Changing a nanobody against acylphosphatase

Our target is acylphosphatase from Mariprofundus.

Target sequence: MSCLLLRIRGRVQGVGFRYYTQAQARMLGITGWVRNMPDGSVETCICGDAEQLASMQAWLAHGPATAHVDHVEVCPAPAQTPSPDFTIT

Starting nanobody, numbered sequentially along the chain: QVQLQESGGGLVQAGSSLRLACAATGSISSLLAMGWYRQAPGKQRGMVAIITEGGLIIYADSVKGRFTISRDNAKNTVYLQMNSLKPEDTATYYCHAVQPLGESSPGLSRGYWGQGTQVTVSS

Computed backbone of the complex, before any changes:
């Protein structure tokens, strides 16, 4: 089990991005969180096994049909207490 | 179902190049993203490169400037041009693709994996 911290830029706020991220994460068994950032970006922490993370990372690069992703930055994930769910914060 | 078939792996010396290809076949509607991941013995599978249907490209830091991902949407095929290969690039390389589940599950998608192709870089 490992975690990735991603910063996602583009037309990603106000388009259901966080809702669809939560839905996709729950389907894949990913735990963590997603939030809107003040600069207009979305930040998400995704935790799972390697295959779960690969699938989620690839999905996030595109996002839902209502969004347009321009850039994805992979950041060092901080140590996190395991969560049983995927939340919108 | 989507099937992914990788090709182009092999044994090469450090500094050499290889070109990997991955063709998607089967029940294809829209491949939102395709990409390459790699796994060396004793390591976790990690992202190498992702390319979306809209042309956004993401690389792992360890391959930037050496590897180039590209996509032929008409053939549902993704390529990885691997230049300046190092022994550290030795791994099984896996193709991955993401396709929507369909209108009954809006916004949800499924990932598909290939069987992998071995790349071995000797010093």
């Amino acid at each position: 089990m490992s975690c990735l911290l991603l910063r996602i830029r583009g037309r990603v706020q106000g388009v259901g991005f966080r809702y669809y991220t939560q839905a996709q994460a729950r389907m894949l068994g990913i735990t963590g969180w997603v939030r809107n950032m003040p600069d207009g970006s979305v930040e998400t922490c995704i935790c799972g096994d390697a295959e779960q993370l690969a699938s989620m990372q690839a999905w996030l690069a595109h996002g839902p049909a209502t969004a347009h992703v321009d850039h994805v930055e992979v950041c060092p994930a901080p140590a996190q207490t395991p969560s049983p769910d995927f939340t919108i914060t | 179902q989507v099937q992914l078939q990788e090709s182009g792996g092999g044994l090469v010396q450090a500094g050499s190049s290889l070109r990997l290809a991955c063709a998607a076949t089967g029940s294809i509607s829209s491949l939102l993203a395709m990409g390459w991941y790699r796994q060396a013995p004793g390591k976790q599978r990690g992202m190498v490169a992702i390319i979306t249907e809209g042309g956004l490209i993401i690389y792992a830091d360890s391959v930037k400037g050496r590897f180039t991902i590209s996509r032929d949407n008409a053939k549902n095929t993704v390529y990885l041009q691997m230049n300046s290969l190092k022994p550290e690039d030795t791994a099984t390389y896996y193709c991955h693709a993401v396709q929507p589940l369909g209108e009954s599950s809006p916004g949800l998608s499924r990932g598909y994996w290939g069987q992998g192709t071995q790349v071995t870089v000797s010093s």

Every structure and binding effect here comes from computation, not measurement.

We begin with glutamate in place of the binder's Leu32, arginine in place of Ile50 and valine in place of Gly107. On the target, Leu32 touches His62, Ile50 touches Gln57, and Gly107 grazes Tyr20, Gln24 and Trp59. If we introduce these changes, we see far looser predicted binding. No reliable pose emerges, perhaps because charge and bulk arrive where there is little room.

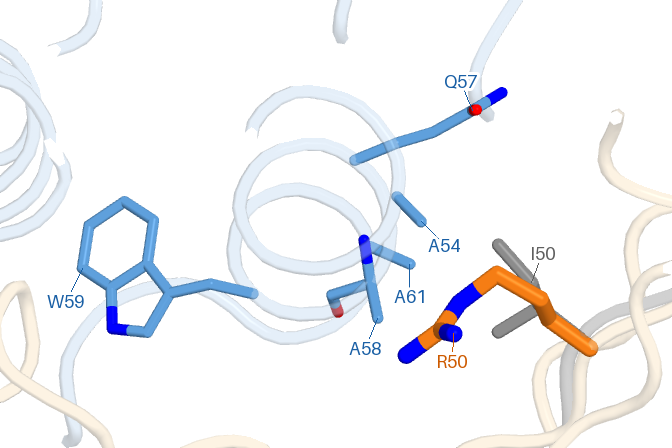
Arginine in place of Ile50, overlaid on the earlier pose near target Gln57 and Ala58, with old side chains gray, new ones orange and target residues blue. The close-ups each come from a single predicted structure, whose polar contacts are dashed; the text goes by what most predictions agree on, which may be fewer bonds.

Next, serine in place of Thr52 in CDR2, which meets target Ala61 and His62, and leucine in place of Val98 in CDR3, which meets target Ala58. This pair strengthens predicted binding, and we keep it. Ser52 only brushes Ala61, but the longer Leu98 reaches Trp59 as well as Ala58. Better hydrophobic contact with that helix may explain the gain, though we cannot separate the changes.

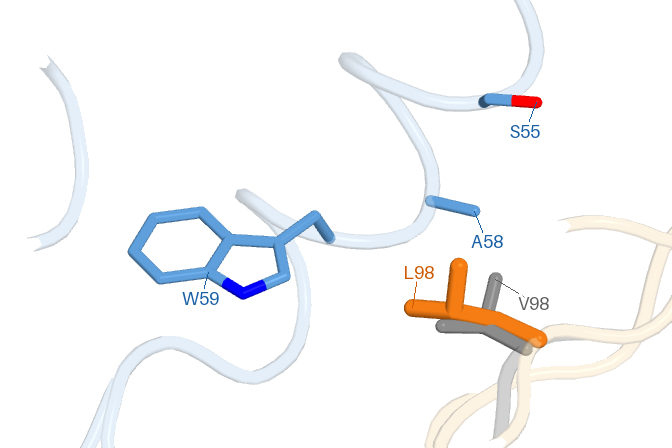
Leucine in place of Val98, beside target Ala58 and Trp59.

Now arginine in place of Leu98, which lies against target Ala58 and Trp59, and leucine in place of Gly107, whose backbone hydrogen-bonds to that tryptophan. So, this mutant versus the best design so far: it is predicted to bind far more weakly. We get no dependable pose. A charge may suit this nonpolar patch poorly, and leucine may crowd the loop.

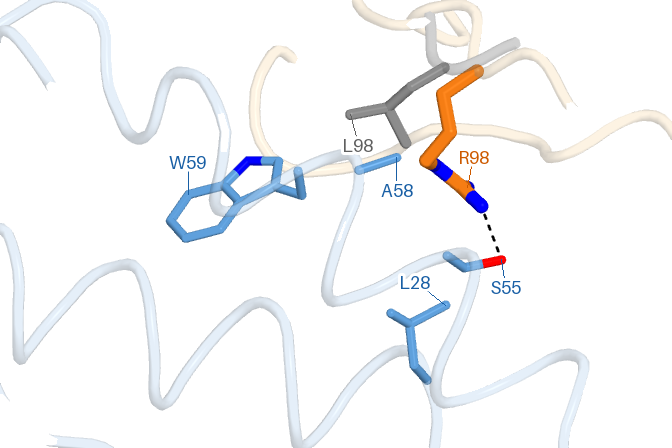
Arginine in place of Leu98, near target Ala58 and Trp59.

Consider threonine in place of Ile50, which rests on target Gln57 and Ala58, and leucine in place of Ser52, which skims Ala61. With these in place, the modelled target is engaged far worse than by the best design so far. Thr50 only grazes Ala61, Leu52 meets His62, and the binder shifts, breaking its Tyr37 hydrogen bond to the target's Ala54 backbone. Shrinking one side chain while enlarging the other probably unseats it.

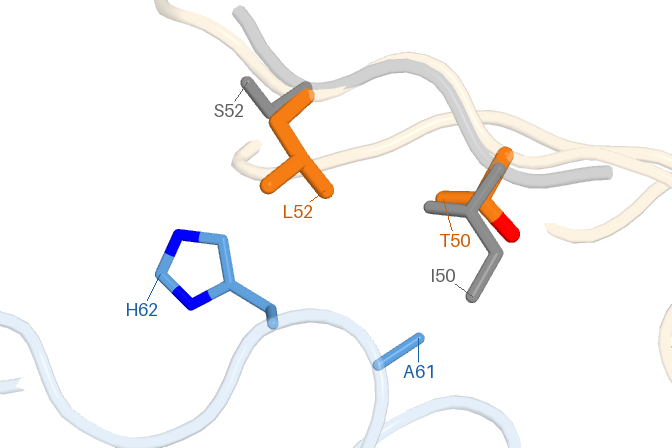
Threonine in place of Ile50 and leucine in place of Ser52 near target Ala61 and His62, with the old binder overlaid on the new pose.

Take tyrosine in place of both Leu32, which contacts target His62, and Leu98, on Ala58 and Trp59. If we introduce both rings, we see looser predicted binding. Tyr32 adds contact with Trp59 and Tyr98 hydrogen-bonds to Gln24, but the binder's His96 loses its hydrogen bond to target Ser55. The rings may gain contacts at their neighbors' expense.

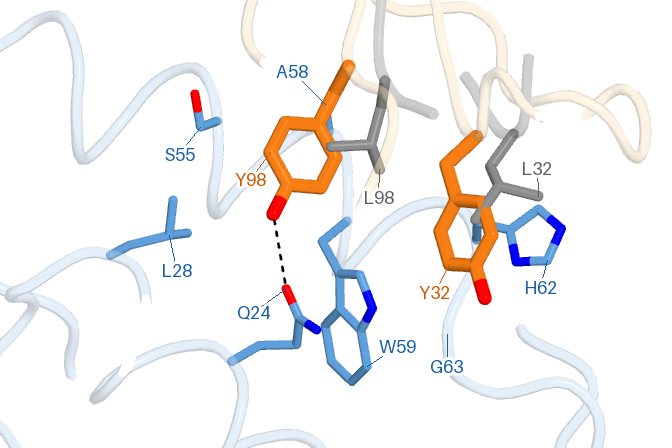
Tyrosines in place of Leu32 and Leu98, near target Gln24, Trp59 and His62.

From those same leucine contacts, we try serine in place of Leu32 and isoleucine in place of Leu98. These changes greatly weaken predicted binding. Both residues keep the same target partners, so the contacts do not explain the drop.

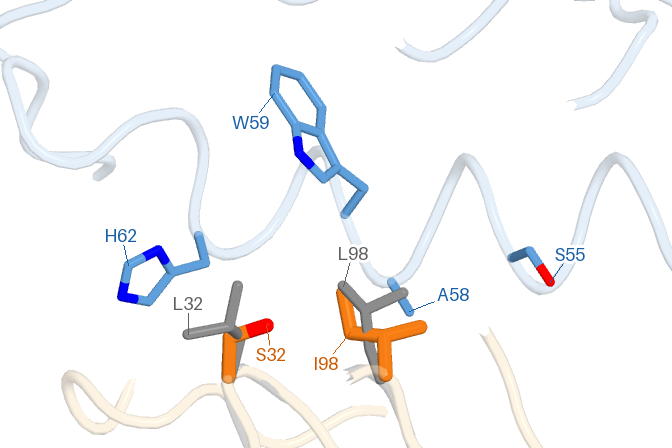
Serine in place of Leu32 and isoleucine in place of Leu98, near target Ala58, Trp59 and His62.

Then comes lysine in place of Glu53, and glycine in place of both Pro106 and Ser109. Glu53 and Pro106 lightly touch target His62 and Tyr20, respectively, while Ser109's backbone hydrogen-bonds to Gln24. So, this mutant versus the best design so far: it binds tighter in the prediction, and we carry it forward. Lys53 and Ser52 settle against His62, Gly106 brushes Pro64 and Ala65, and Gly109 keeps the backbone bond, which needs no side chain. The glycines may help CDR3 fit, but the credit is shared.

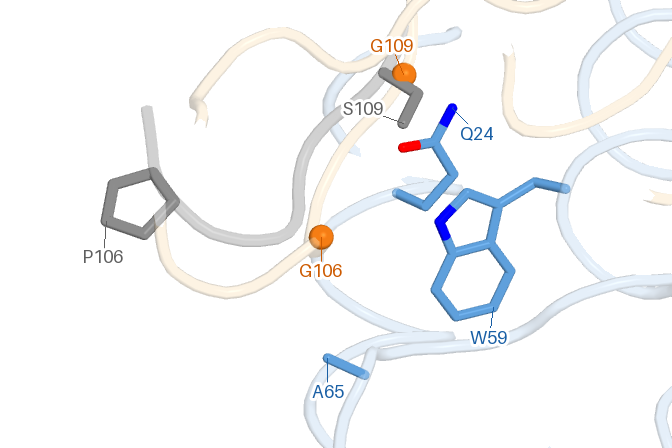
Glycines in place of Pro106 and Ser109, near target Gln24, Trp59 and Ala65.

We turn to isoleucine in place of Leu56, which spans target Ala61, Val69, Asp70 and His71, and phenylalanine in place of Leu108, on Ala23, Gln24 and Met27. With these in place, predicted engagement is far worse. Phe108 adds Tyr20, but Ile56 loses Ala61 and His71. Branching nearer the backbone may fit poorly there, or the ring may be too bulky.

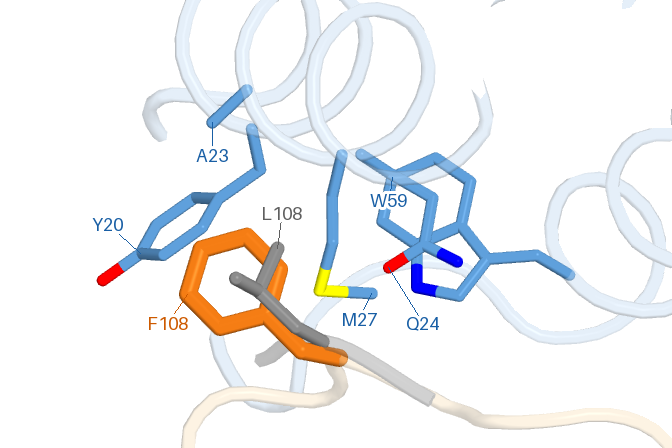
Phenylalanine in place of Leu108, near target Tyr20, Ala23 and Met27.

Next is glutamate in place of Ile58, methionine in place of Ser105 and aspartate in place of Gly109. On the target, Ile58 covers Ala61 and Val72, Ser105 skims Tyr20, and Gly109 bonds to Gln24. If we introduce all three, we see far looser predicted binding. No convincing pose forms; burying a carboxylate against alanine and valine is one plausible cost.

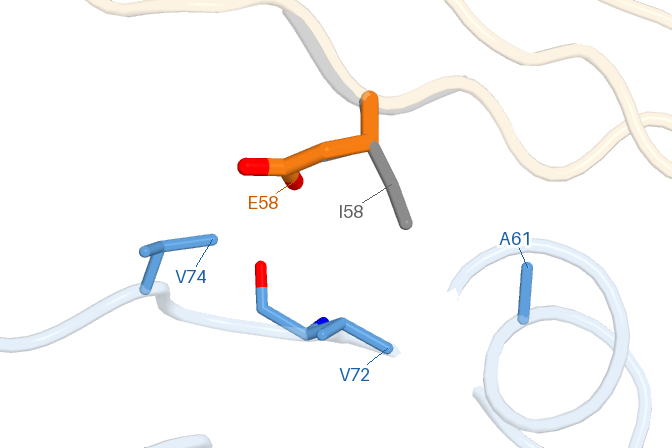
Glutamate in place of Ile58, overlaid on the earlier pose near target Ala61 and Val72.

Now phenylalanine in place of Ala33, isoleucine in place of Ser105 and glutamine in place of Leu108. Ala33 faces target Ala58, Ser105 grazes Tyr20, and Leu108 lies along Ala23, Gln24 and Met27. This combination sharply weakens predicted binding. The pose is uncertain, possibly because a ring cannot fit where two alanines met.

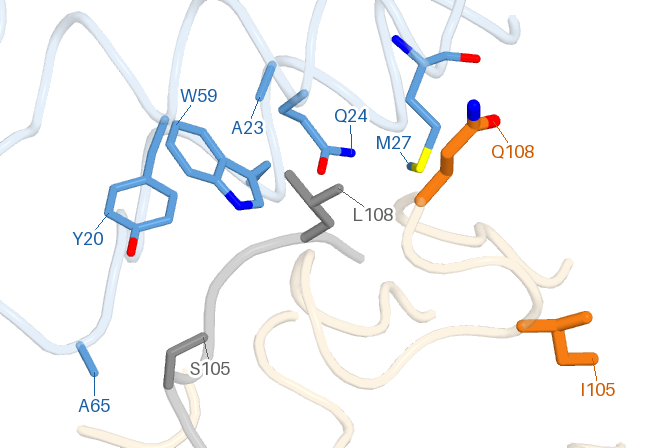
Glutamine in place of Leu108 and isoleucine in place of Ser105, overlaid on the earlier pose near target Tyr20 and Met27.

We try glutamine in place of Leu108 again, from the same contacts, with valine in place of Ser52, which touches target Ala61 and His62. So, this mutant versus the best design so far: they are predicted to bind about the same, and we keep the existing design. Val52 retains both partners, while Gln108 stays on Gln24 and Met27 and hydrogen-bonds to Ala23's backbone. Glutamine seems tolerable, which points to position 33 or 105 for the previous loss.

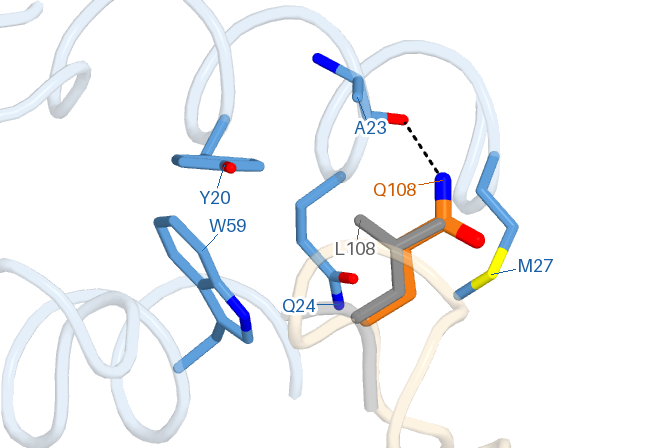
Glutamine in place of Leu108, near target Ala23, Gln24 and Met27.

Consider tyrosine in place of Ser105 and threonine in place of Gly111, where the old residues only brush target Tyr20 and Ser55, respectively. With these in place, the modelled target is engaged far worse. Tyr105 hydrogen-bonds to Trp59 and Gly63's backbone, and Thr111 to Ser55, yet the binder's Ala33 and Ile50 leave target Ala58. Extra bulk in CDR3 may pry those central contacts apart.

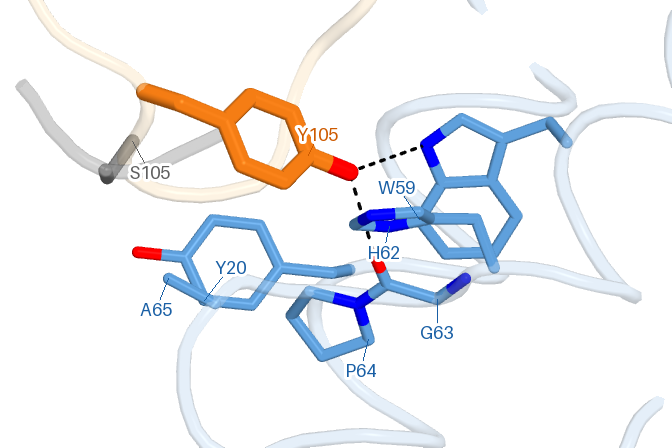
Tyrosine in place of Ser105, near target Trp59, Gly63 and Pro64.

Take lysine in place of both Ala33, opposite target Ala58, and Gly106, which skims Pro64 and Ala65. If we introduce these lysines, we see far looser predicted binding. There is no trustworthy pose. As with phenylalanine, position 33 may simply lack room.

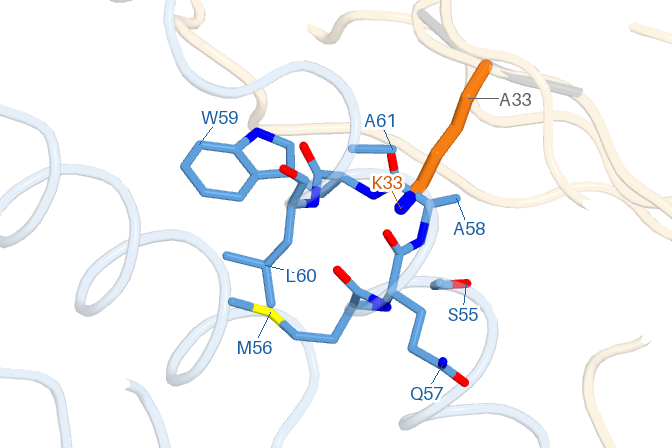
Lysine in place of Ala33, overlaid on the earlier pose near target Ala58.

Then phenylalanine in place of Leu32, arginine in place of Ile50 and proline in place of Ile58. On the target, Leu32 meets His62, Ile50 meets Gln57 and Ala58, and Ile58 meets Ala61 and Val72. These changes greatly weaken predicted binding. Phe32 keeps His62, but Arg50 moves to Ala61 and His62, Pro58 has no lasting contact, and the pose shifts. The isoleucines probably help seat the binder.

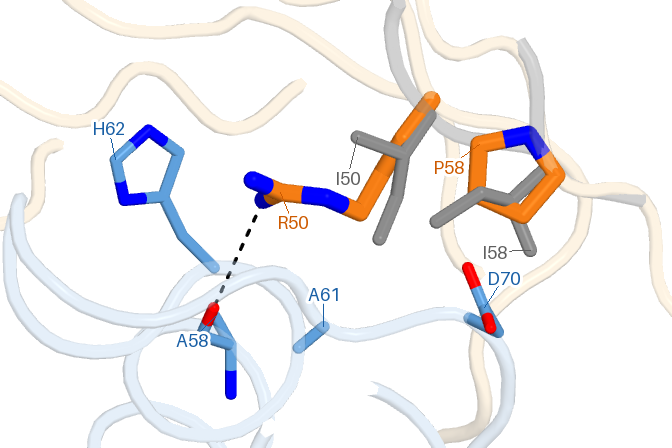
Arginine in place of Ile50 and proline in place of Ile58 near target Ala61 and His62, with the old binder overlaid on the new pose.

Now threonine in place of both Met34 and Ile57, binder residues without steady target contacts. So, this mutant versus the best design so far: it is predicted to bind tighter, and we adopt it. Neither threonine makes steady contact either. The binder's His96 gains target Ala54 while Leu56 loses Ala61, which does not explain the improvement; the effect may be indirect.

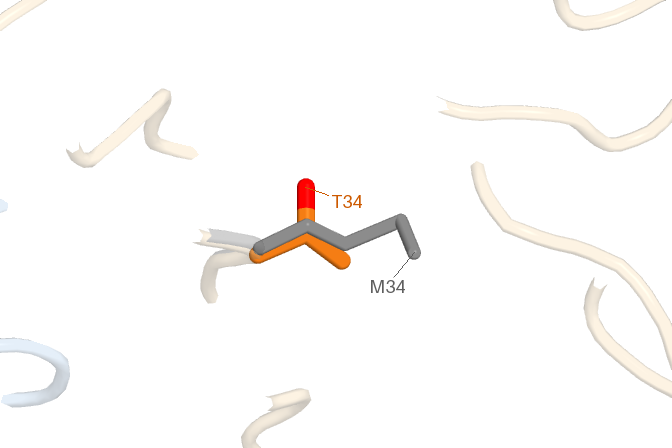
Threonine in place of Met34, with no target residue close enough to draw.

Next, threonine in place of Ile58, phenylalanine in place of Leu98 and serine in place of Gly107. On the target, Ile58 touches Ala61 and Val72, Leu98 touches Ala58 and Trp59, and Gly107 bonds to Trp59. With these in place, predicted engagement is worse. Phe98 adds Ser55, but Thr58 loses Ala61 and Ser107 loses the backbone hydrogen bond. That close approach may require glycine.

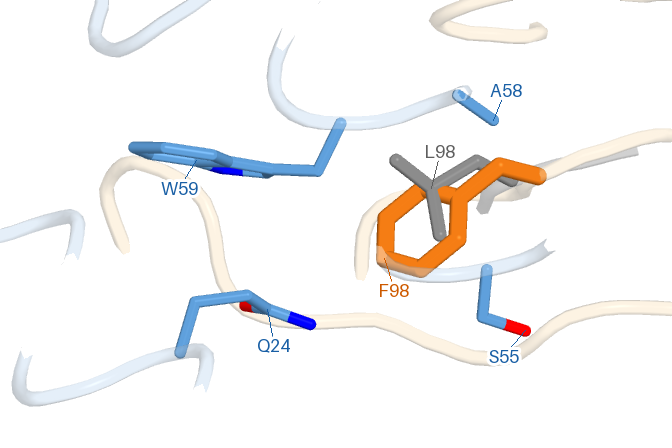
Phenylalanine in place of Leu98, near target Ser55, Ala58 and Trp59.

We also try leucine in place of Ser52, on target Ala61 and His62, and asparagine in place of Gly54, which grazes His62. If we introduce these, we see far looser predicted binding. Leu52 keeps its partners and Asn54 brushes His68, but the binder's Ala33 and Ile50 lose target Ala58. Leucine may again be too large, though asparagine could contribute.

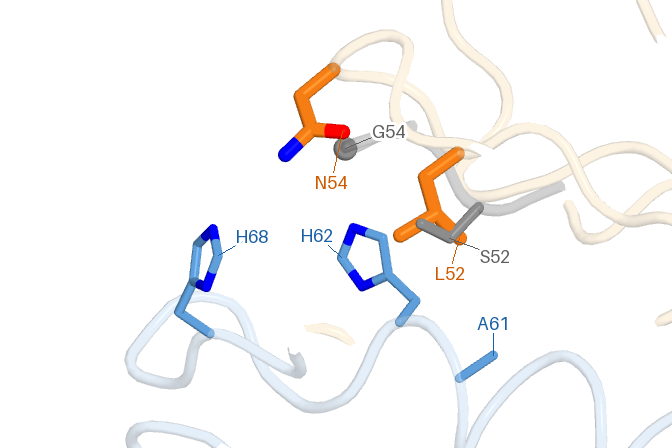
Leucine in place of Ser52 and asparagine in place of Gly54, near target Ala61, His62 and His68.

The overall best design carries Thr34, Ser52, Lys53, Thr57, Leu98, Gly106 and Gly109, and is predicted to bind far better than the start.

Its sequence: QVQLQESGGGLVQAGSSLRLACAATGSISSLLATGWYRQAPGKQRGMVAIISKGGLTIYADSVKGRFTISRDNAKNTVYLQMNSLKPEDTATYYCHALQPLGESSGGLGRGYWGQGTQVTVSS

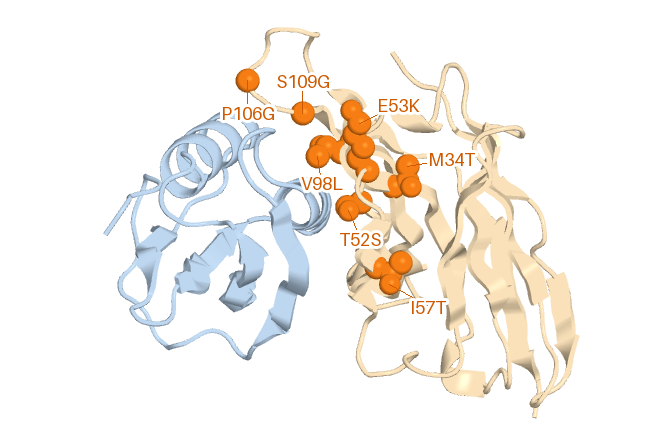
The final complex, with the target pale blue, the binder pale orange and changed side chains as orange spheres.

So what does this target want? The predictions favor a close fit along its helix from Ala54 to His62: a small Ala33 and hydrophobic Ile50 against Ala58, Leu98 reaching Trp59, and a compact residue at binder position 52, with Lys53 beside His62. The binder's Tyr37 and His96 supply hydrogen bonds to target Ala54 and Ser55. On one flank, aliphatic Leu56 and Ile58 cover the target strand from Val69 to Val72. On the other, Gly107 and Gly109 offer their backbones to target Trp59 and Gln24, and position 108 accepts leucine or apparently glutamine.

With the caution that these changes came in groups, the predictions disfavor bulk at binder positions 33, 105 and 107, leucine at 52, rings at 98, and charge at 50, 58 or 98. Above all, they favor preserving the fit around target Ala58 over adding contacts at its edges.